# Side-chain replacements in a nanobody against a RelE/ParE family toxin

The target was a type II toxin-antitoxin system RelE/ParE family toxin from Bacteroidota.

Target sequence: MKREVVITPLAFYEIENLFEFLVLKWNHKVKTKFSNKLNDIINLIADDPEMFPVSNKSRRIRKCVISKQSILFYKFNDKHIVILSLFDTRQDPNKINKIK

Starting nanobody, numbered sequentially along the chain: QVQLVESGGGLVQTGDSLRLSCAASGRTSSIGSLGWFRQAPGKERELVAAIIRLVGTTYYADFAKGRFTISRDNAKNMLYLRMSSLKPEDTAVYYCAASTENRLRRNPEDYDYWGQGTQVTVSS

In silico complex, binder last:
């Protein structure tokens, strides 16, 4: 049975802010392209949650580079894929330490 | 606080396509996920497909894979179900449902708001 996808409040906030930024700076087409890529990656994770490398901050947290500017952090168990954060790589690297 | 109204049902022939629509109103910003369910006579309500509103991640029941497509238009507060290659066993009342959680919810008990349903009848 396929694991249930869960988006944390932090990840939700970060995704919503990025989508608003993409529309403002570019257009809806750019946002839609990114949203489709994010969705495809979430589906890949749900099918094979071990396919992306562990984070250097925790062996239970994994990361997937979405773009030059975005890294998706997640964890999983037998029942859930938990999307922890969509991290903007232009942010202060110290903010990565807050991802749990 | 969230109202859901389905439309687009009707009588169709085996092999036809049909698109269901669901209009959401009220506190629609509180919707985290949406789903289509169906209930055939004498059967329990079952999930057809679900979608996380923000990111568009979807889940399909096995019988729906390859034939049905869930989608949403967040600007218009609309949820859609495009059904193709319809069969008599797809005959049911189809329900739109919404949850406030940002999760793919599969069970009817996990949904907070429901529409009144729209009938789909597929003849031989």

Every structure and binding outcome described here came from computation rather than from experimental measurement.

## V55H + R106D

The first mutant, V55H + R106D, gave a predicted loss against the starting design, which remained the parent. V55 in CDR2 had rested on target I7 and I15, while R106 in CDR3 had hydrogen-bonded to the backbone of target K2 and R3. The mutant could not be placed reliably. A polar ring among isoleucines or the removal of a hydrogen-bond donor could each have been responsible.

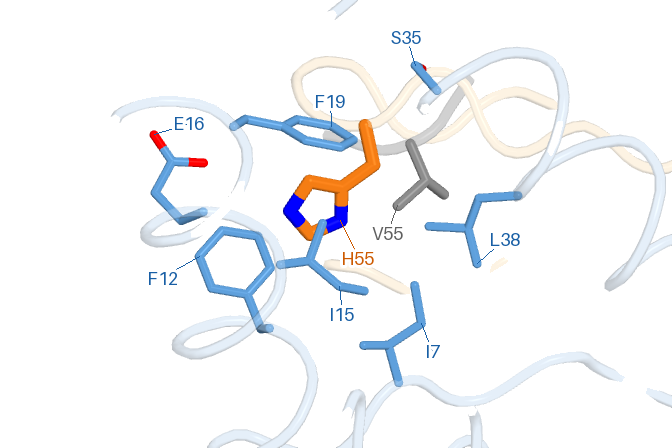
V55H, with the old side chain in gray, the new one in orange and target residues, including I7 and I15, in blue. Dashes in these pictures mark polar contacts in a single prediction; some don't hold up in repeat predictions, and the text doesn't count them.

## R103Q

The predicted effect of R103Q was negative. The parent's arginine had formed a salt bridge with target E4, lain against target V6 and hydrogen-bonded to target H80. Glutamine is shorter and uncharged, so it probably could not serve all three partners, although its pose was uncertain.

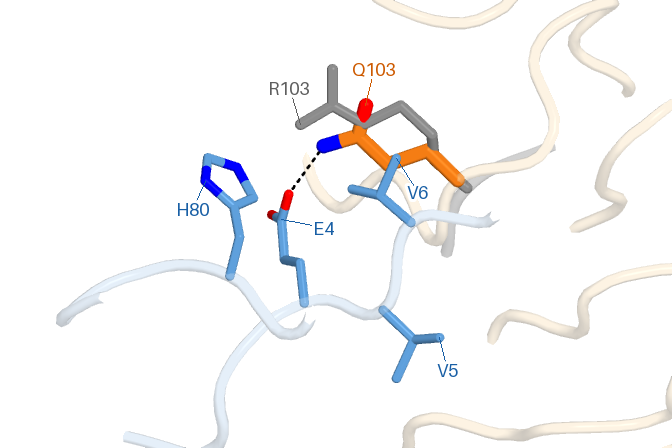
R103Q beside target E4, V6 and H80.

## N102D

N102D also produced a predicted loss. N102 had shared a backbone hydrogen bond with target strand residue I7 and touched target F12. No dependable pose emerged for the mutant. Because aspartate nearly matches asparagine in shape, the likely cost was a negative charge beside nonpolar side chains.

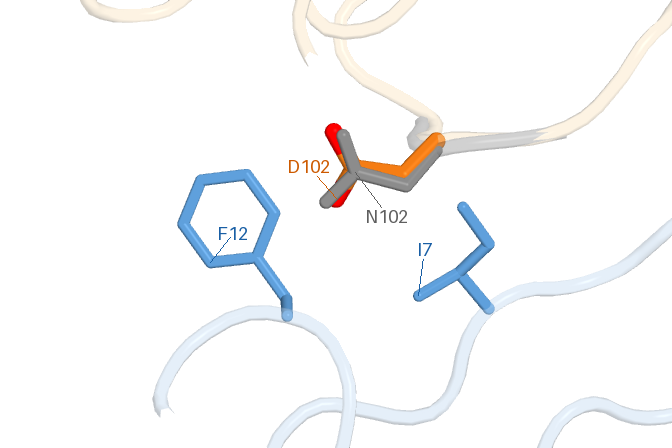
N102D laid onto the parent's pose, with target I7 and F12.

## G32R

G32R brought a predicted gain and became the parent. This CDR1 glycine had made no lasting contact, whereas arginine reached target F12, and nanobody N102 now also packed against target I7. Arginine's long chain and flat guanidinium group can both lie against an aromatic ring, which may explain the benefit.

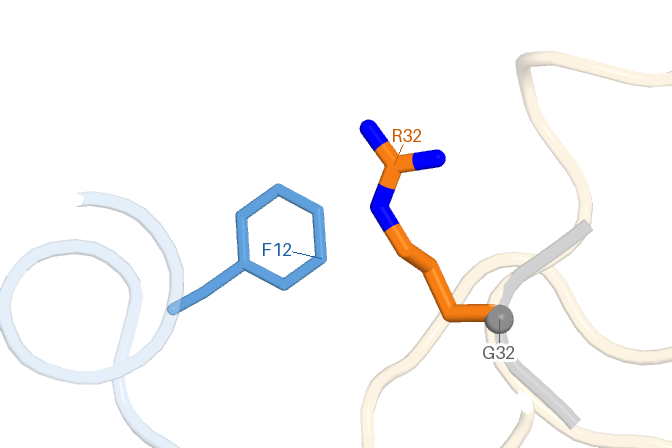
G32R beside target F12.

## T57I

A large predicted loss followed T57I. The threonine had made two hydrogen bonds to target N39, one through its backbone. Isoleucine keeps the branched shape but adds bulk and lacks the hydroxyl, plausibly a poor match for that amide. The mutant had no well-defined binding mode.

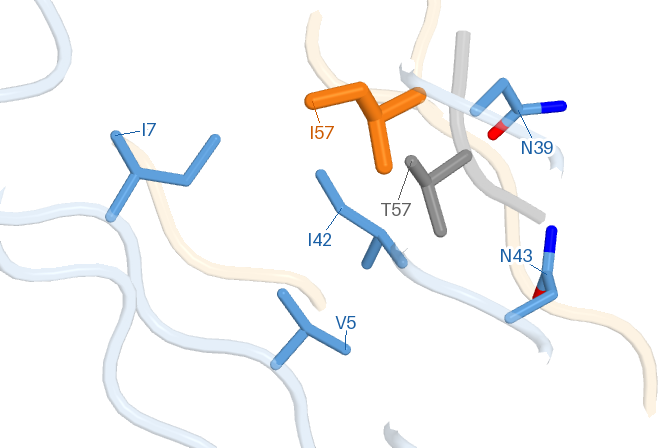
T57I among target V5, I7, N39 and I42.

## I52F

The predicted effect of I52F was neutral, and the parent kept isoleucine. Both side chains lay on target V5 and I7. Elsewhere, nanobody L54 picked up a contact with target E16, while nanobody L104 stopped packing against target V5. The ring apparently fitted but found no new partner.

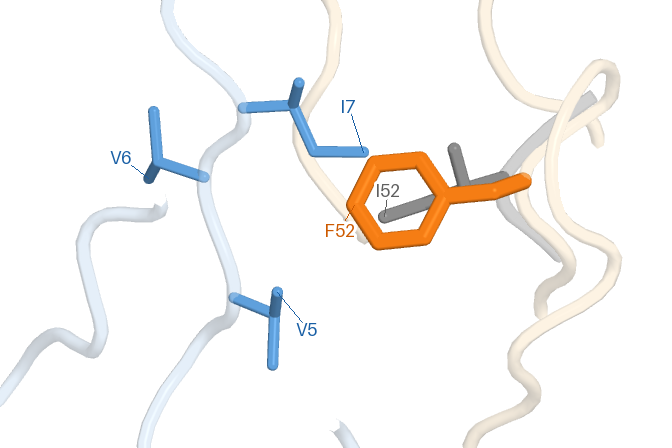
I52F beside target V5, V6 and I7.

## L54F + L104F

Together, L54F + L104F caused a large predicted loss. L54 had sat against F12, I15 and F19 on a target helix, and L104 had met target V5 through packing and a backbone hydrogen bond. The mutant's placement was unreliable. Rigid rings may have crowded either site, but the two effects could not be separated.

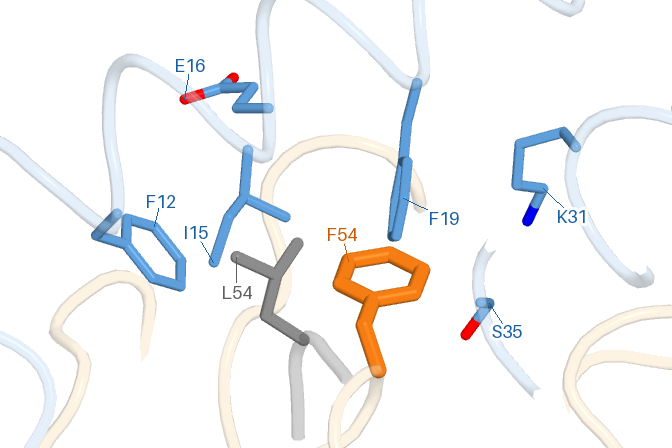
L54F near target F12, I15, E16 and F19.

## L54Y + L104Y

With L54Y + L104Y, the predicted effect was strongly negative. The leucines' contacts with the target helix and strand again gave way to an uncertain pose. Since the pair fared badly with or without ring hydroxyls, size or shape was a likelier cause than polarity.

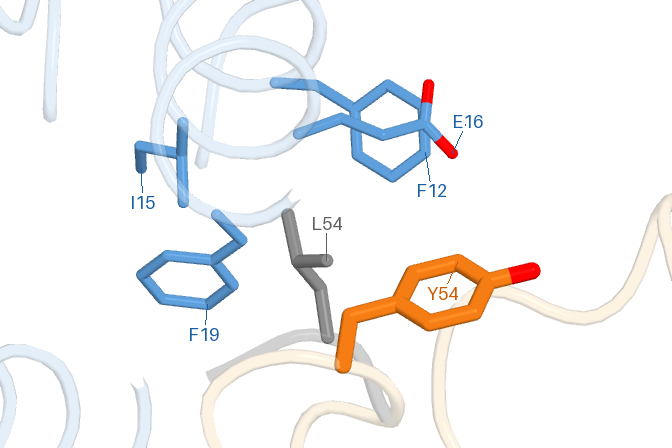
L54Y laid onto the parent's pose, with target F12, I15, E16 and F19.

## G56S + N102G

G56S + N102G yielded a predicted gain, and both replacements joined G32R in the parent. G56 had only grazed target N39, but serine packed against it and made two hydrogen bonds, one through the backbone. G102 preserved the backbone bond to target I7 while giving up asparagine's packing on target I7 and F12.

Other contacts shifted too. Nanobody R32 reached target P9, and nanobody R53 met target F12 and formed a salt bridge with target E16. Nanobody I52, L54 and V55 lost touch with target V5, F19 and I15, respectively. The new hydrogen bonds, the room freed by glycine, or both may have helped the loops settle.

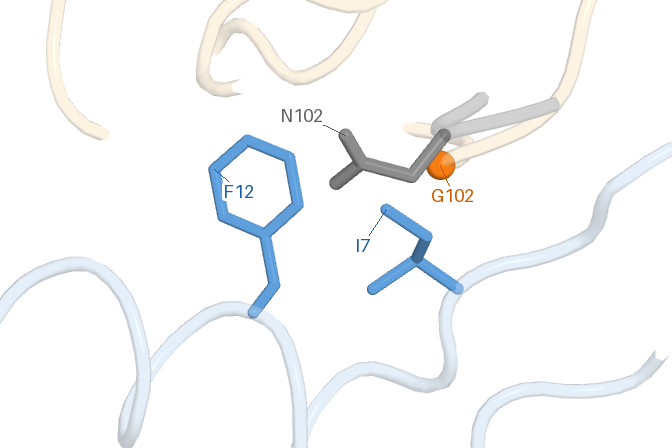
N102G beside target I7 and F12.

## R32I

R32I led to a large predicted loss. Arginine had spanned target P9 and F12, and the mutant could not be positioned with confidence. Although both partners are nonpolar, a short, branched hydrocarbon seemed insufficient, perhaps for lack of reach or charge.

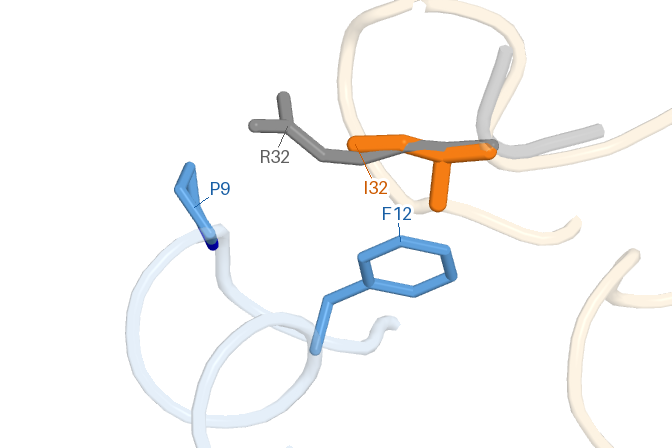
R32I beside target P9 and F12.

## R32P + V55F

The predicted effect of R32P + V55F was sharply negative. In the parent, R32 had covered target P9 and F12, and V55 had touched target I7. Proline may have distorted CDR1 while removing arginine's contacts, or phenylalanine may have overfilled valine's site. The poorly defined complex could not distinguish these explanations.

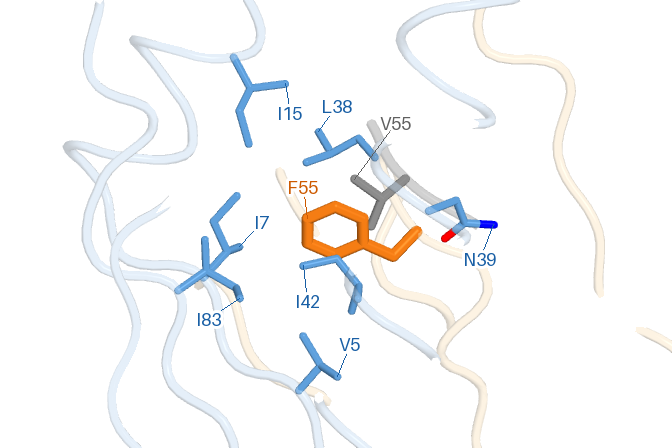
V55F among target I7, I15, L38 and I42.

## L54F + G102N

Combining L54F + G102N gave a large predicted loss. L54 had contacted target F12, I15 and E16, and G102 had bonded to the backbone of target I7; the mutant's contacts were unresolved. Earlier parents had tolerated N102, and every mutant with a ring at nanobody position 54 had fared badly. This cast suspicion on L54F, although it was never tested alone.

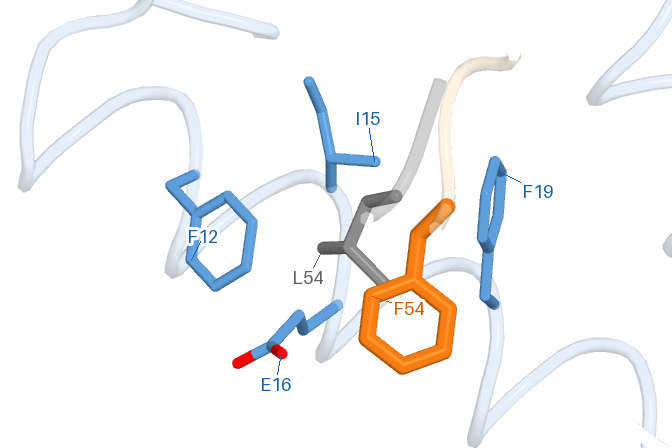
L54F beside target F12, I15, E16 and F19.

## R53Y + R103N

For R53Y + R103N, the predicted loss was large. R53 had engaged target F12 and E16, and R103 had engaged target E4, V6 and H80. No trustworthy pose remained. Removing the positive partners of two salt bridges was a plausible cause, though each replacement's share was unknown.

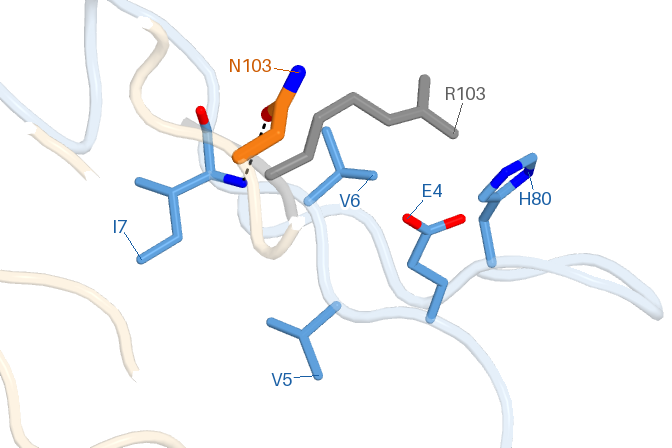
R103N near target E4, V6 and H80.

## G102V

G102V had a strongly negative predicted effect. Glycine's only contact had been its backbone hydrogen bond to target I7, and the mutant found no convincing orientation. Valine branches right next to the backbone, unlike the previously tolerated asparagine, and may have obstructed the approach to the target strand.

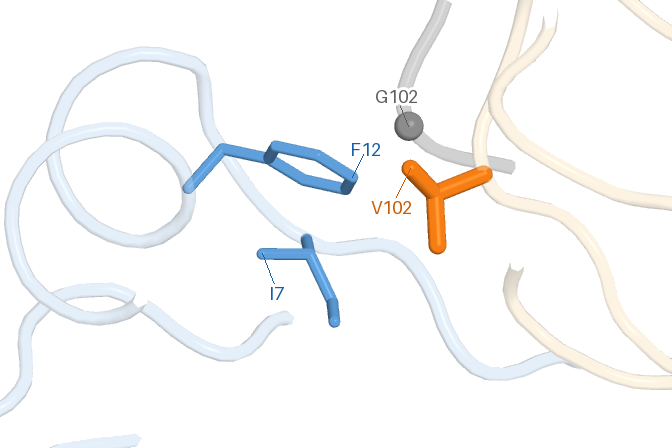
G102V beside target I7 and F12.

## R32F

R32F resulted in a large predicted loss. Arginine's contacts with target P9 and F12 had no reliably modelled counterpart in the mutant. An aromatic ring can pack against both proline and phenylalanine, yet it served no better than isoleucine, suggesting that this position depended on arginine's length, flexibility or charge.

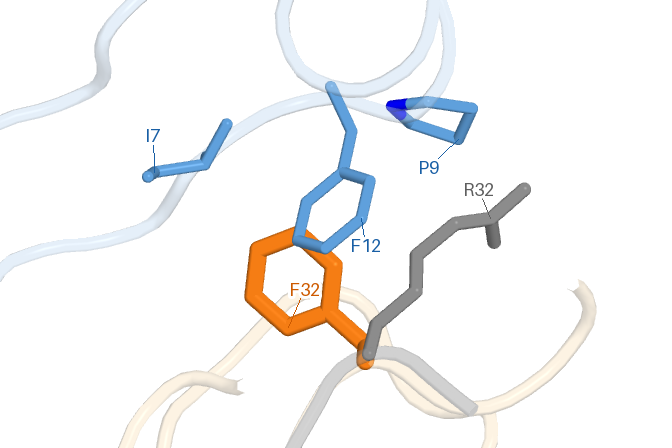
R32F laid onto the parent's pose, with target I7, P9 and F12.

## I52F in the G32R + G56S + N102G parent

In this parent, I52F delivered a large predicted gain and was kept. Isoleucine had by now touched only target I7, whereas phenylalanine spanned V5 and I7 on the target strand and F12 on the target helix. Nanobody V55 also gained a contact with target I42. The same replacement had been neutral before G56S + N102G, so that pair probably created room for the ring to bridge strand and helix.

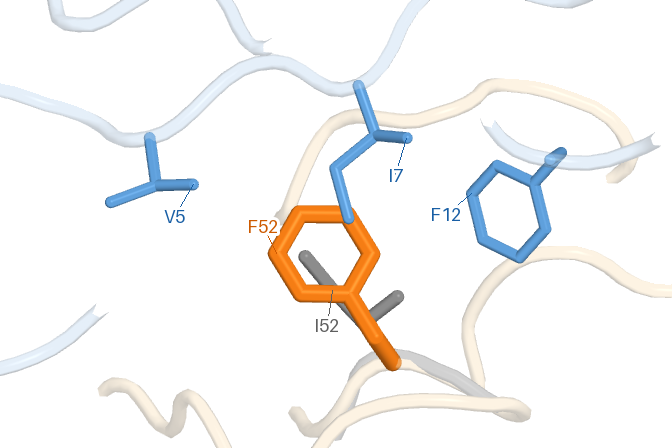
I52F among target V5, I7 and F12.

## G32R + I52F + G56S + N102G

The best design overall carried G32R + I52F + G56S + N102G. It showed a large predicted gain over the start, with a confidently modelled interface.

Final nanobody: QVQLVESGGGLVQTGDSLRLSCAASGRTSSIRSLGWFRQAPGKERELVAAIFRLVSTTYYADFAKGRFTISRDNAKNMLYLRMSSLKPEDTAVYYCAASTEGRLRRNPEDYDYWGQGTQVTVSS

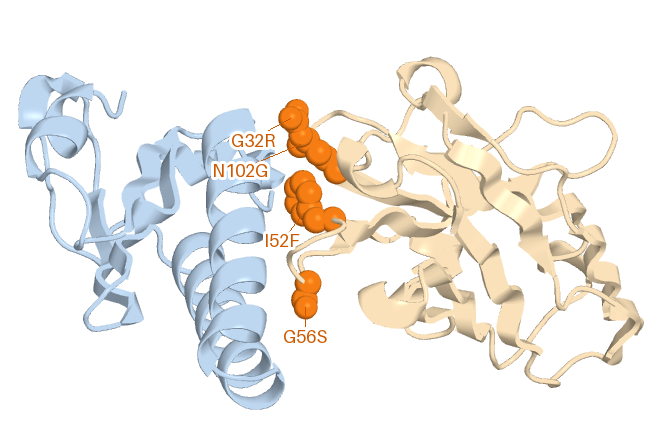
The whole final complex, with the target in pale blue, the nanobody in pale orange and side chains that differ from the start as orange spheres.

## What the predictions favored

The predictions favored a nonpolar center supplied by CDR2: aromatic F52 across target V5, I7 and F12, leucine at 54 against target F12, I15 and E16, and compact V55 against target I7 and I42. The ring at 52 paid off only once the nanobody also carried S56, hydrogen-bonded to target N39, and G102, paired with the backbone of target I7. A neutral replacement was thus worth revisiting after its surroundings changed.

Three nanobody arginines completed the interface: R32 on target P9 and F12, R53 paired with target E16, and R103 on target E4, V6 and H80. Threonine was preferred to isoleucine at nanobody position 57, although its final contact was with target V5 rather than N39.

Single replacements in the nanobody argued against isoleucine or phenylalanine at 32, aspartate or valine at 102, and glutamine in place of the charge at 103. Rings at 53, 54, 55 and 104, proline at 32 and aspartate at 106 appeared only in double mutants with predicted losses, so the case for avoiding each was less certain.